The starting design was an 88-residue minibinder that laid its beta sheet and neighbouring loops against TsaE, a subunit of the N6-L-threonylcarbamoyladenine synthase of Campylobacter. Everything here is computational: structures and outcomes alike came from prediction, with no assay behind them.

Target sequence: MSKRFKLGLNELNSLVKELPNSGIIALRGNLASGKTTLSKAIINSSNLVTSPTFSIMQEYDGVYHYDIYSGGFKALKQNGLYENLYEDGLHIIEWADDELLEFAKTNGLDVCIVDIEICGDERIYEVSYA

Starting binder: MKYRLELSRTGKILIFDSLEDIQEYLEDLQVLAIRAGRVTMMVVTLPNGIEWTVVVIRSGNVKVVNLNSPERKIREFETAEDAVKALN

In silico complex, binder last:
């Protein structure tokens, strides 16, 4: 079962209120779809989130932000960071791939998936649970 | 009669004769978690073939998941003693 939101990038508050406060939020969508903008909205901090260029994970007081564009879930495994997914708190993963989702399913980690599609000046956000 | 523990990061395999020995190992890992901030994930295979993911997180708590259960529900314990009691 999924829930769809059609929102402008300045209207994300209603979506964020519907997202979980813990576990994994897996963000999927093409370049420039607004994954980082949504990540910032979830973290509720304008100064702490950038697209990582040299790091695949950043930590913010119980919130863990991952960008796995370059190497996918395999990069999390190779760096030993995938074990961090068991830490209490909220895990926001930009560019989540199928290997990540399968790992979570096998190992009992709940995942909220947000699929983002560009629609003119707005975005369609499809929220589902794995 | 043997318990097989595989460390997920390195693939190193440890063989234990009892859950008490595993409890002692987990207690050492709880110390590492608290003192050094080390998260340790492993798969424990019971003599009956049932597999469990076991994770010691930075708080020292131990999370376990029965990989042979369709529910795949994470259970969390503050002590290694209670965690190993769940491995059945």
């Amino acid at each position: 079962m999924s829930k769809r939101f059609k929102l402008g990038l300045n209207e994300l508050n209603s979506l964020v209120k519907e997202l979980p406060n813990s576990g994994i939020i897996a963000l999927r969508g093409n370049l420039a779809s607004g994954k980082t903008t949504l990540s910032k909205a979830i973290i509720n901090s304008s100064n702490l989130v950038t697209s990582p260029t040299f790091s695949i994970m950043q930590e913010y007081d119980g919130v863990y932000h991952y960008d796995i564009y370059s190497g996918g879930f395999k990069a999390l495994k190779q760096n030993g960071l995938y074990e961090n997914l068991y830490e209490d708190g909220l895990h926001i993963i930009e560019w989540a791939d199928d290997e990540l989702l399968e790992f979570a399913k096998t190992n009992g980690l709940d995942v909220c998936i947000v699929d983002i599609e560009i629609c003119g000046d707005e975005r369609i956000y499809e929220v589902s649970y794995a | 009669m043997k318990y097989r523990l595989e460390l997920s990061r390195t693939g190193k395999i440890l063989i234990f004769d009892s859950l008490e020995d595993i409890q002692e190992y987990l207690e050492d890992l709880q110390v590492l978690a608290i003192r050094a901030g080390r998260v340790t994930m492993m798969v424990v295979t019971l003599p009956n073939g049932i597999e469990w993911t076991v994770v010691v997180i930075r708080s020292g708590n131990v999370k376990v998941v029965n990989l042979n259960s369709p529910e795949r529900k994470i259970r969390e314990f503050e002590t290694a003693e209670d965690a190993v009691k769940a491995l059945n």

The binder's Met41, Val55, Ile57 and Ile74 gathered around Tyr86, on a target helix. Nearby, the binder's Arg9 paired with the target's Glu83, Arg58 with Glu59 and Glu87, and Lys63 with Asp88. The binder's Thr53, Val65 and Arg72 met a helix end at the target's Thr106 and Asn107. Each design below was built from, and compared with, the best design so far.

The first design changed isoleucine 57 to arginine and arginine 58 to tyrosine, and the modelled interaction got much weaker. No reliable pose emerged. Ile57 had covered the target's Tyr86 and Glu87, and moving the positive charge over by one residue probably preserved neither that cover nor Arg58's salt bridges.

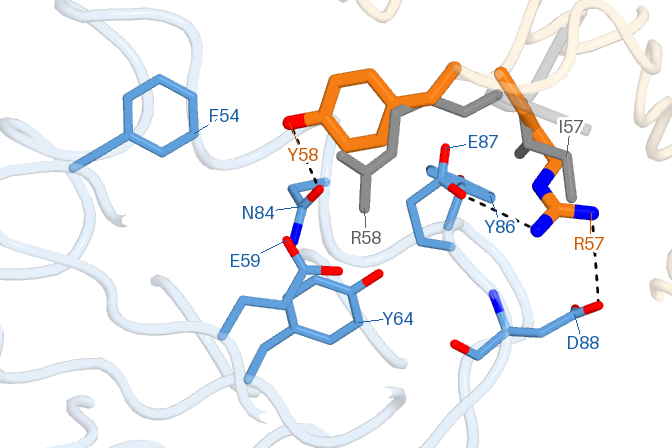
Isoleucine 57 to arginine and arginine 58 to tyrosine near the target's Glu59, Tyr86 and Glu87, with old side chains gray, new ones orange and target residues blue. Each close-up shows one of several predicted models, with close polar atoms joined by dashes; the description keeps to bonds found in a majority of the models.

Serine 8 to methionine with arginine 72 to glutamine was predicted to diminish binding. Ser8's backbone hydrogen bond to the target's Tyr82 gave way to a glancing contact, and Gln72 rested against Thr106 without the hydrogen bond arginine had made. The binder's Arg9 also lost its salt bridge to Glu83.

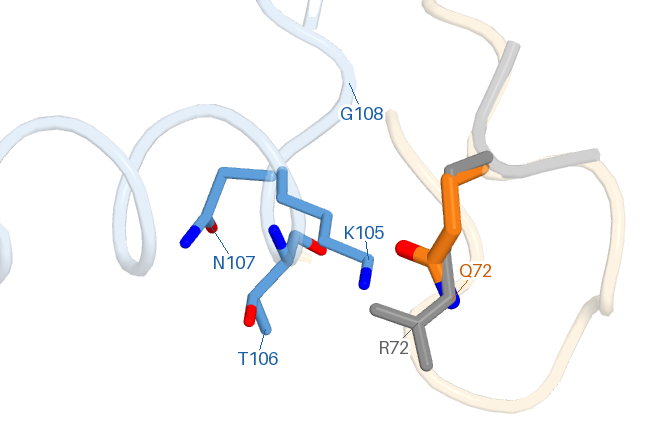
Arginine 72 to glutamine beside the target's Thr106 and Asn107.

Next came serine 8 to proline, valine 39 to serine, methionine 41 to glutamate and isoleucine 57 to valine, giving what was expected to be a far weaker binder. Its placement was uncertain. Met41 had lain against the target's Glu83, Tyr86 and Phe103, where a glutamate would plausibly face both burial and repulsion.

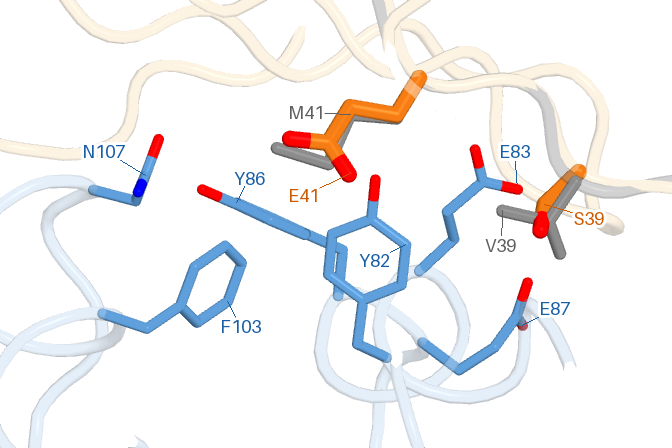
Methionine 41 to glutamate and valine 39 to serine, laid onto the earlier pose near the target's Glu83, Tyr86 and Phe103.

With arginine 9 to isoleucine and arginine 58 to alanine, the modelled interaction weakened. Ile9 still touched the target's Gly80 and Glu83 but could not offer a salt bridge. Ala58 kept only the backbone hydrogen bond to Glu87. Losing positive charge opposite an acidic surface is the likely cause.

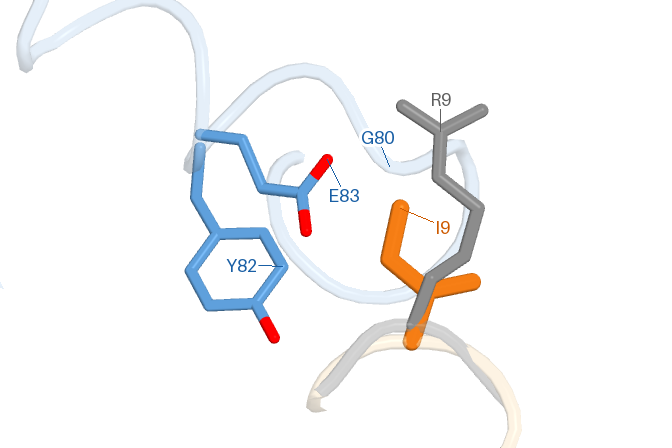
Arginine 9 to isoleucine beside the target's Gly80 and Glu83.

Serine 8 to glutamine, arginine 58 to histidine, lysine 63 to methionine and valine 65 to isoleucine were together predicted to diminish binding sharply. The binder could not be placed with confidence. Histidine is mostly uncharged and methionine is neutral, so the target's Glu59, Glu87 and Asp88 presumably lost their partners.

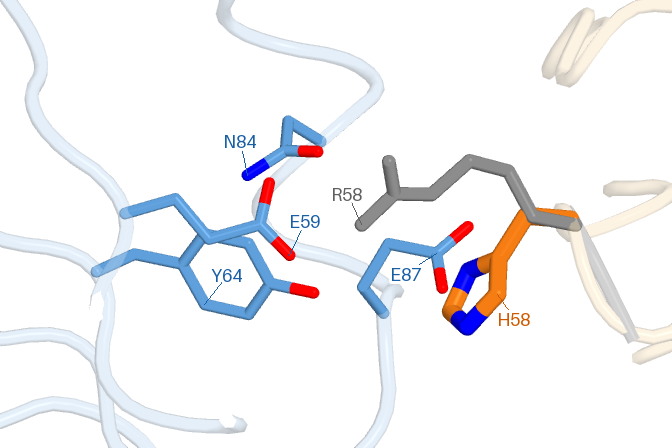
Arginine 58 to histidine, laid onto the earlier pose near the target's Glu59, Tyr64 and Glu87.

The sixth design combined valine 55 to threonine, isoleucine 57 to methionine, valine 65 to phenylalanine and arginine 72 to tyrosine, and was expected to bind much more weakly. No dependable complex was found. The edits altered the nonpolar cover on the target's Tyr86 and put rings by Thr106 and Asn107, and either could have mattered.

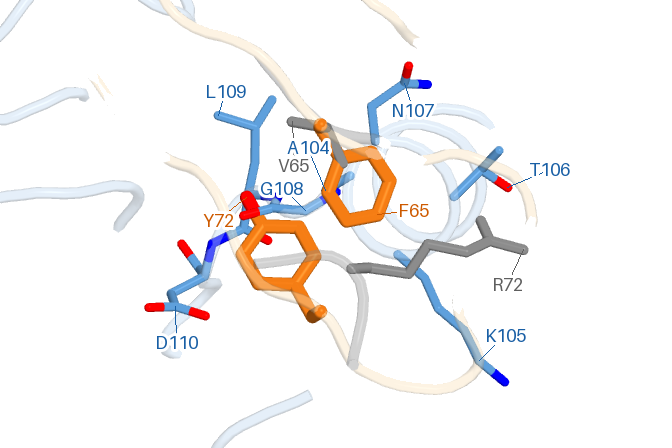
Arginine 72 to tyrosine and valine 65 to phenylalanine, laid onto the earlier pose near the target's Thr106 and Asn107.

Changing arginine 58 to phenylalanine and valine 65 to phenylalanine made the modelled interaction far weaker. The pose was unresolved. Phenylalanine can reproduce neither Arg58's salt bridges nor its hydrogen bond to the target's Tyr64, and may be too bulky where Val65 had met Asn107.

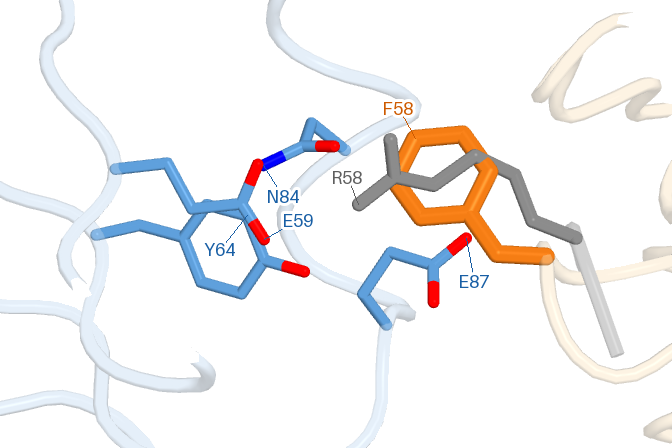
Arginine 58 to phenylalanine near the target's Glu59, Tyr64 and Glu87.

Valine 55 to alanine, isoleucine 57 to valine, arginine 58 to tyrosine and lysine 63 to leucine brought a large drop in predicted binding. There was no trustworthy pose to inspect, but the edits shrank side chains that had covered the target's Tyr86 and removed the charges facing Glu87 and Asp88.

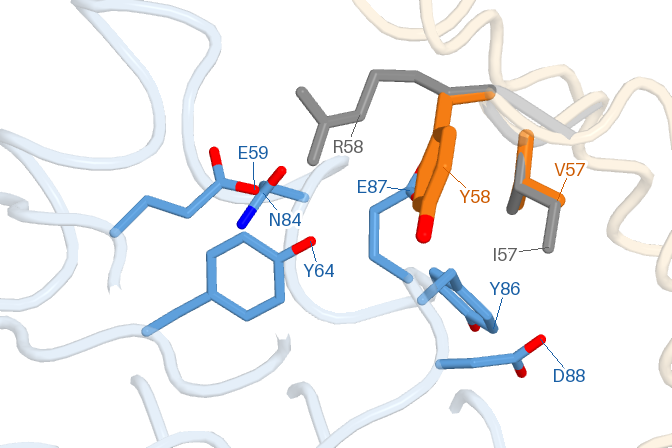
Arginine 58 to tyrosine and isoleucine 57 to valine, laid onto the earlier pose near the target's Glu59, Tyr86 and Glu87.

Valine 39 to proline with glutamate 76 to threonine was predicted to boost binding. The binder's Glu76 had sat near the target's Asp88, whereas Thr76 stayed clear of the target, probably relieving repulsion between like charges. Pro39 kept valine's contact with Glu83 but gave up Glu87. Neither edit was tried alone, so the credit cannot be divided. Both were carried forward in the new best design so far, where Ser8 only grazed the target and Met41 also reached Tyr82.

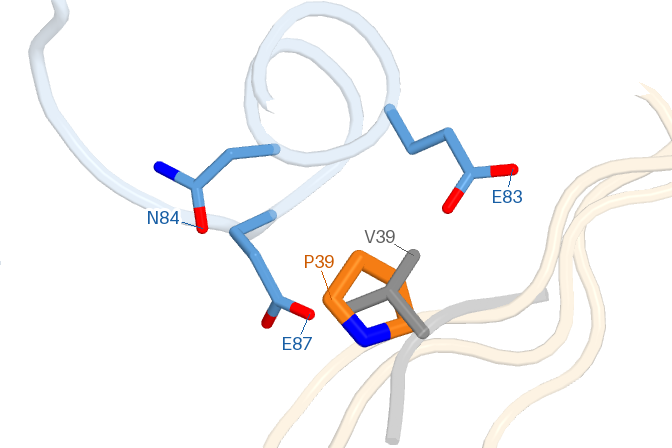
Valine 39 to proline beside the target's Glu83 and Glu87.

On that background, isoleucine 57 to glutamate, arginine 58 to lysine, arginine 72 to isoleucine and isoleucine 74 to valine left the modelled interaction much weaker. The binder found no convincing position. Lysine retained the charge at 58, but Glu57 would bring an acid close to the target's Glu87, and Ile72 lacked arginine's hydrogen-bonding side chain.

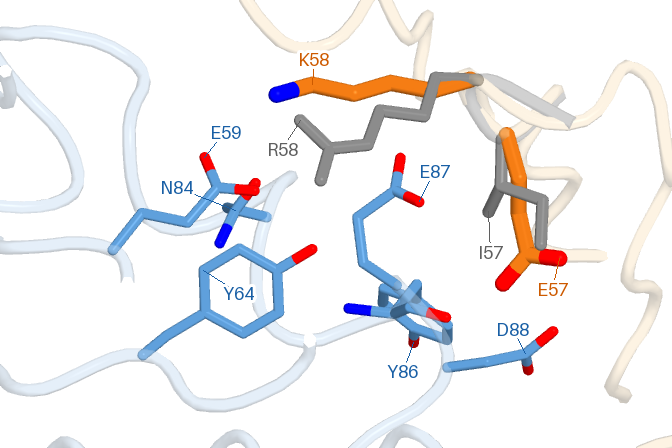
Arginine 58 to lysine and isoleucine 57 to glutamate, laid onto the earlier pose near the target's Glu59, Glu87 and Asp88.

Serine 8 to arginine plus proline 39 to alanine was expected to make a weaker binder. Arg8 merely brushed the target's Tyr82 and formed no salt bridge. Ala39 only skimmed Glu83, and Arg9 no longer lay snugly against it. Looser contact there may have outweighed a new one between the binder's Lys63 and the target's Tyr86.

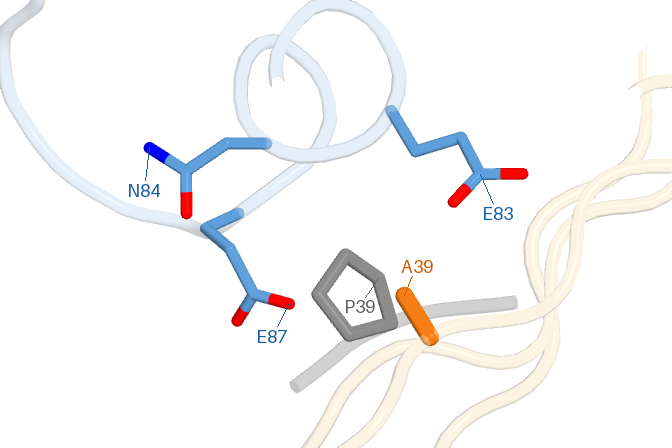
Proline 39 to alanine beside the target's Glu83 and Glu87.

After valine 55 to leucine and arginine 58 to alanine, predicted binding fell steeply. Leu55 still met the target's Tyr86, but Ala58 lost the salt bridges to Glu59 and Glu87. The binder's Met41 also let go of Phe103 and of its backbone hydrogen bond to Glu83, perhaps because the larger leucine shifted the fit.

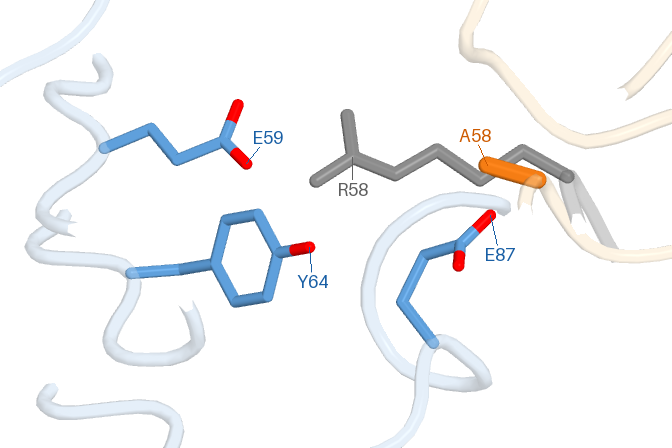
Arginine 58 to alanine near the target's Glu59, Tyr64 and Glu87.

The thirteenth design took serine 8 to phenylalanine, arginine 38 to tyrosine, arginine 58 to tyrosine and leucine 67 to threonine, and its modelled interaction was far weaker. Phe8 gained contact with the target's Tyr82 and Phe103, but Tyr58 lay against Glu87 without any salt bridge. Tyr38 did not engage, and Thr67 loosened leucine's contact with Thr106. The added aromatic contact apparently could not cover these losses.

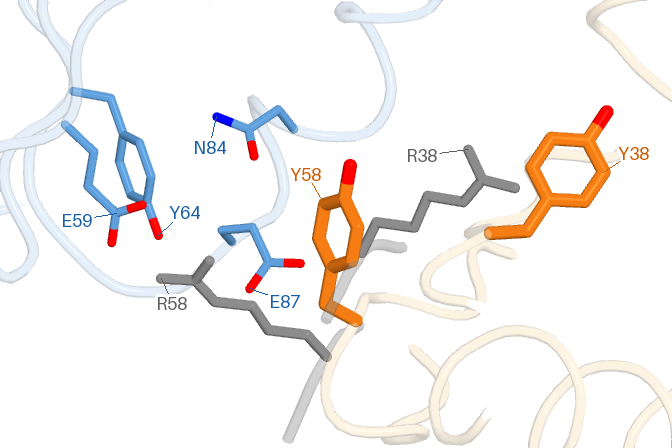
Arginine 58 to tyrosine and arginine 38 to tyrosine near the target's Glu59 and Glu87.

Serine 8 to tryptophan, methionine 41 to histidine, threonine 53 to serine and isoleucine 57 to lysine were predicted to diminish binding greatly. Much looked attractive: Trp8 spread over the target's Phe73, Lys77, Tyr82 and Phe103, His41 hydrogen bonded to Tyr82, Ser53 kept the bond to Asn107, and Lys57 paired with Asp88. However, position 57 left Tyr86, Arg9 lost its salt bridge to Glu83, and Ile74 lost Leu109. The original contacts may have been worth more than the new ones.

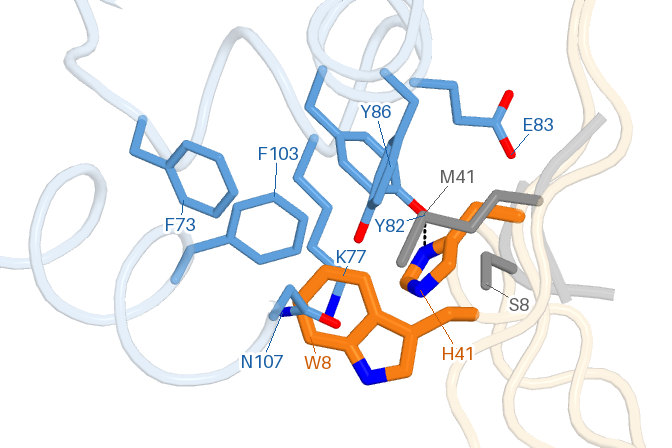
Methionine 41 to histidine and serine 8 to tryptophan near the target's Phe73, Tyr82 and Phe103.

A much weaker binder was expected from methionine 41 to lysine, threonine 53 to glutamate, isoleucine 57 to methionine and leucine 67 to valine. The model settled on no clear arrangement. Lys41 would put a charge among the target's Tyr82, Tyr86 and Phe103, plausibly a cost despite the nearby Glu83.

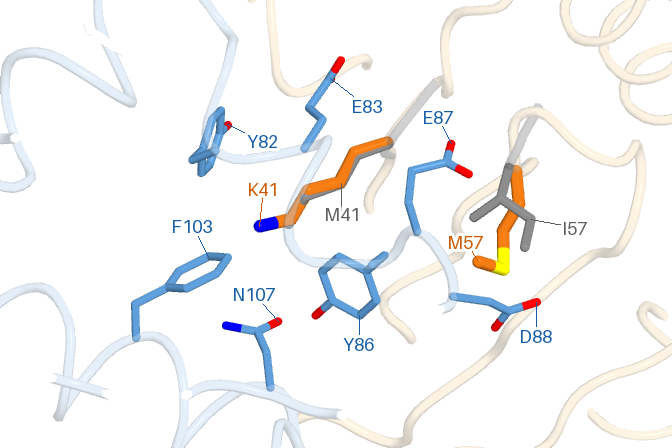
Methionine 41 to lysine and isoleucine 57 to methionine, laid onto the earlier pose near the target's Glu83, Tyr86 and Phe103.

With lysine 63 to proline and leucine 67 to tyrosine, the modelled interaction got much weaker. Pro63 touched the target's Tyr86 but lost lysine's hydrogen bond to its backbone and the salt bridge to Asp88. Proline may also have strained the strand. Tyr67 hardly reached Thr106.

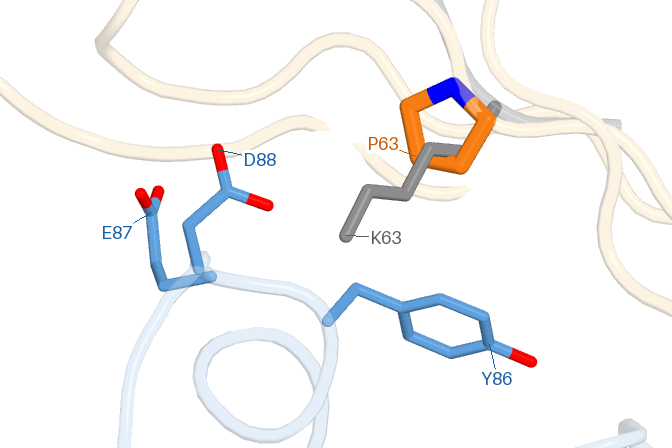
Lysine 63 to proline beside the target's Tyr86 and Asp88.

Serine 8 to valine, proline 39 to phenylalanine, methionine 41 to isoleucine and isoleucine 57 to glycine cut predicted binding severely. No credible pose remained. Glycine removed a side chain that had covered the target's Tyr86, while branched Ile41 may have lacked methionine's reach and Phe39 may have crowded Glu83.

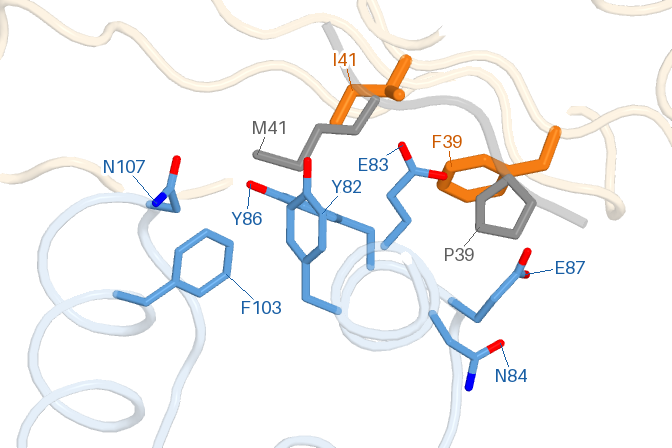
Methionine 41 to isoleucine and proline 39 to phenylalanine near the target's Glu83, Tyr86 and Phe103.

Arginine 4 to glutamate, asparagine 48 to lysine, arginine 75 to threonine and threonine 79 to lysine made the modelled interaction stronger. None of these positions consistently touched the target before or after, so the contacts do not explain the gain. An effect on the binder's own fold is possible. All four edits were carried forward in the new best design so far.

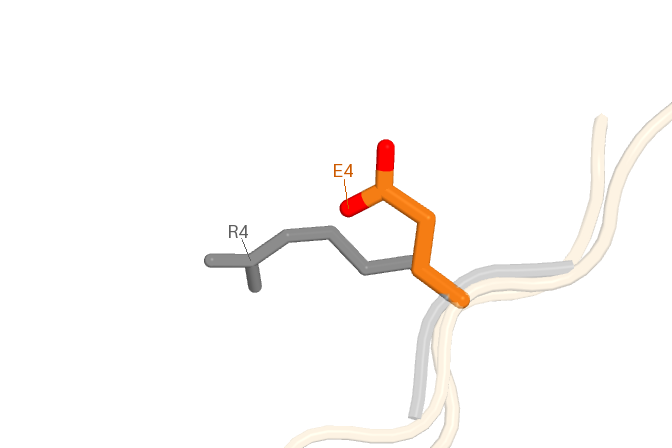
Arginine 4 to glutamate, with no target residue close enough to draw.

Arginine 38 to glutamine with arginine 72 to tyrosine was predicted to diminish binding heavily. The docking became uncertain. Arg38 had held no lasting contact, while Arg72 had hydrogen bonded to the backbone of the target's Thr106. Losing that bond, or positive charge generally, could be responsible.

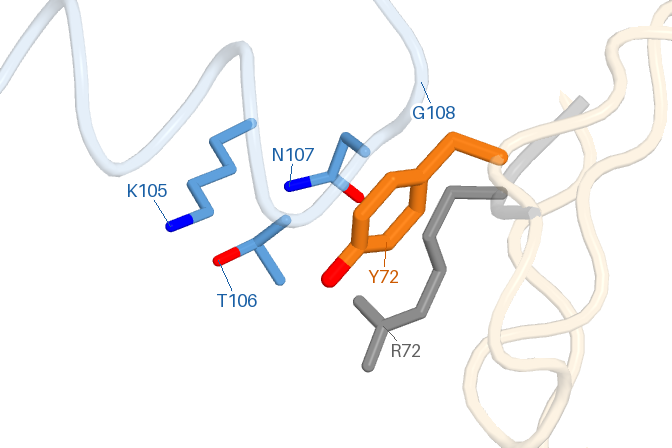
Arginine 72 to tyrosine, laid onto the earlier pose near the target's Thr106 and Asn107.

The best design overall was the eighteenth, which joined its four edits to valine 39 to proline and glutamate 76 to threonine. It had a confidently modelled interface and was expected to be a far stronger binder than the start.

Final binder: MKYELELSRTGKILIFDSLEDIQEYLEDLQVLAIRAGRPTMMVVTLPKGIEWTVVVIRSGNVKVVNLNSPERKITTFEKAEDAVKALN

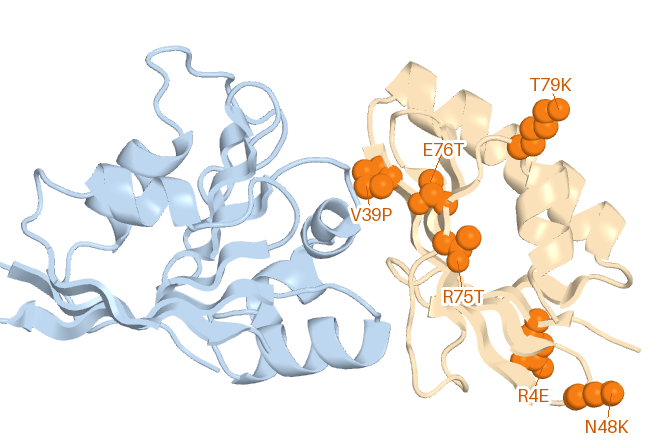
The whole final complex, with the target pale blue, the binder pale orange and the side chains that differ from the start as orange spheres.

For this target, the predictions favor a nonpolar centre bordered by well-placed positive charges. At the centre, the binder's Met41, Val55, Ile57 and Ile74 covered the target's Tyr86, with Met41 extending to Tyr82 and Phe103. At the border, they favor Arg9 against the target's Glu83, Arg58 against Glu59 and Glu87, and Lys63 against Asp88. Every design that replaced Arg58 or Ile57 was predicted to be weaker, though always with other edits present.

The predictions also favor keeping Thr53 and Arg72 as hydrogen-bonding partners for the target's Asn107 and Thr106, a compact Val65 between them, and Pro39 together with a neutral residue at 76. They argue against charges in the nonpolar centre, acids near the target's Glu87 and Asp88, and aromatic rings in place of the interface arginines. Enlarging Ser8 never came with a predicted gain, even when it added contact.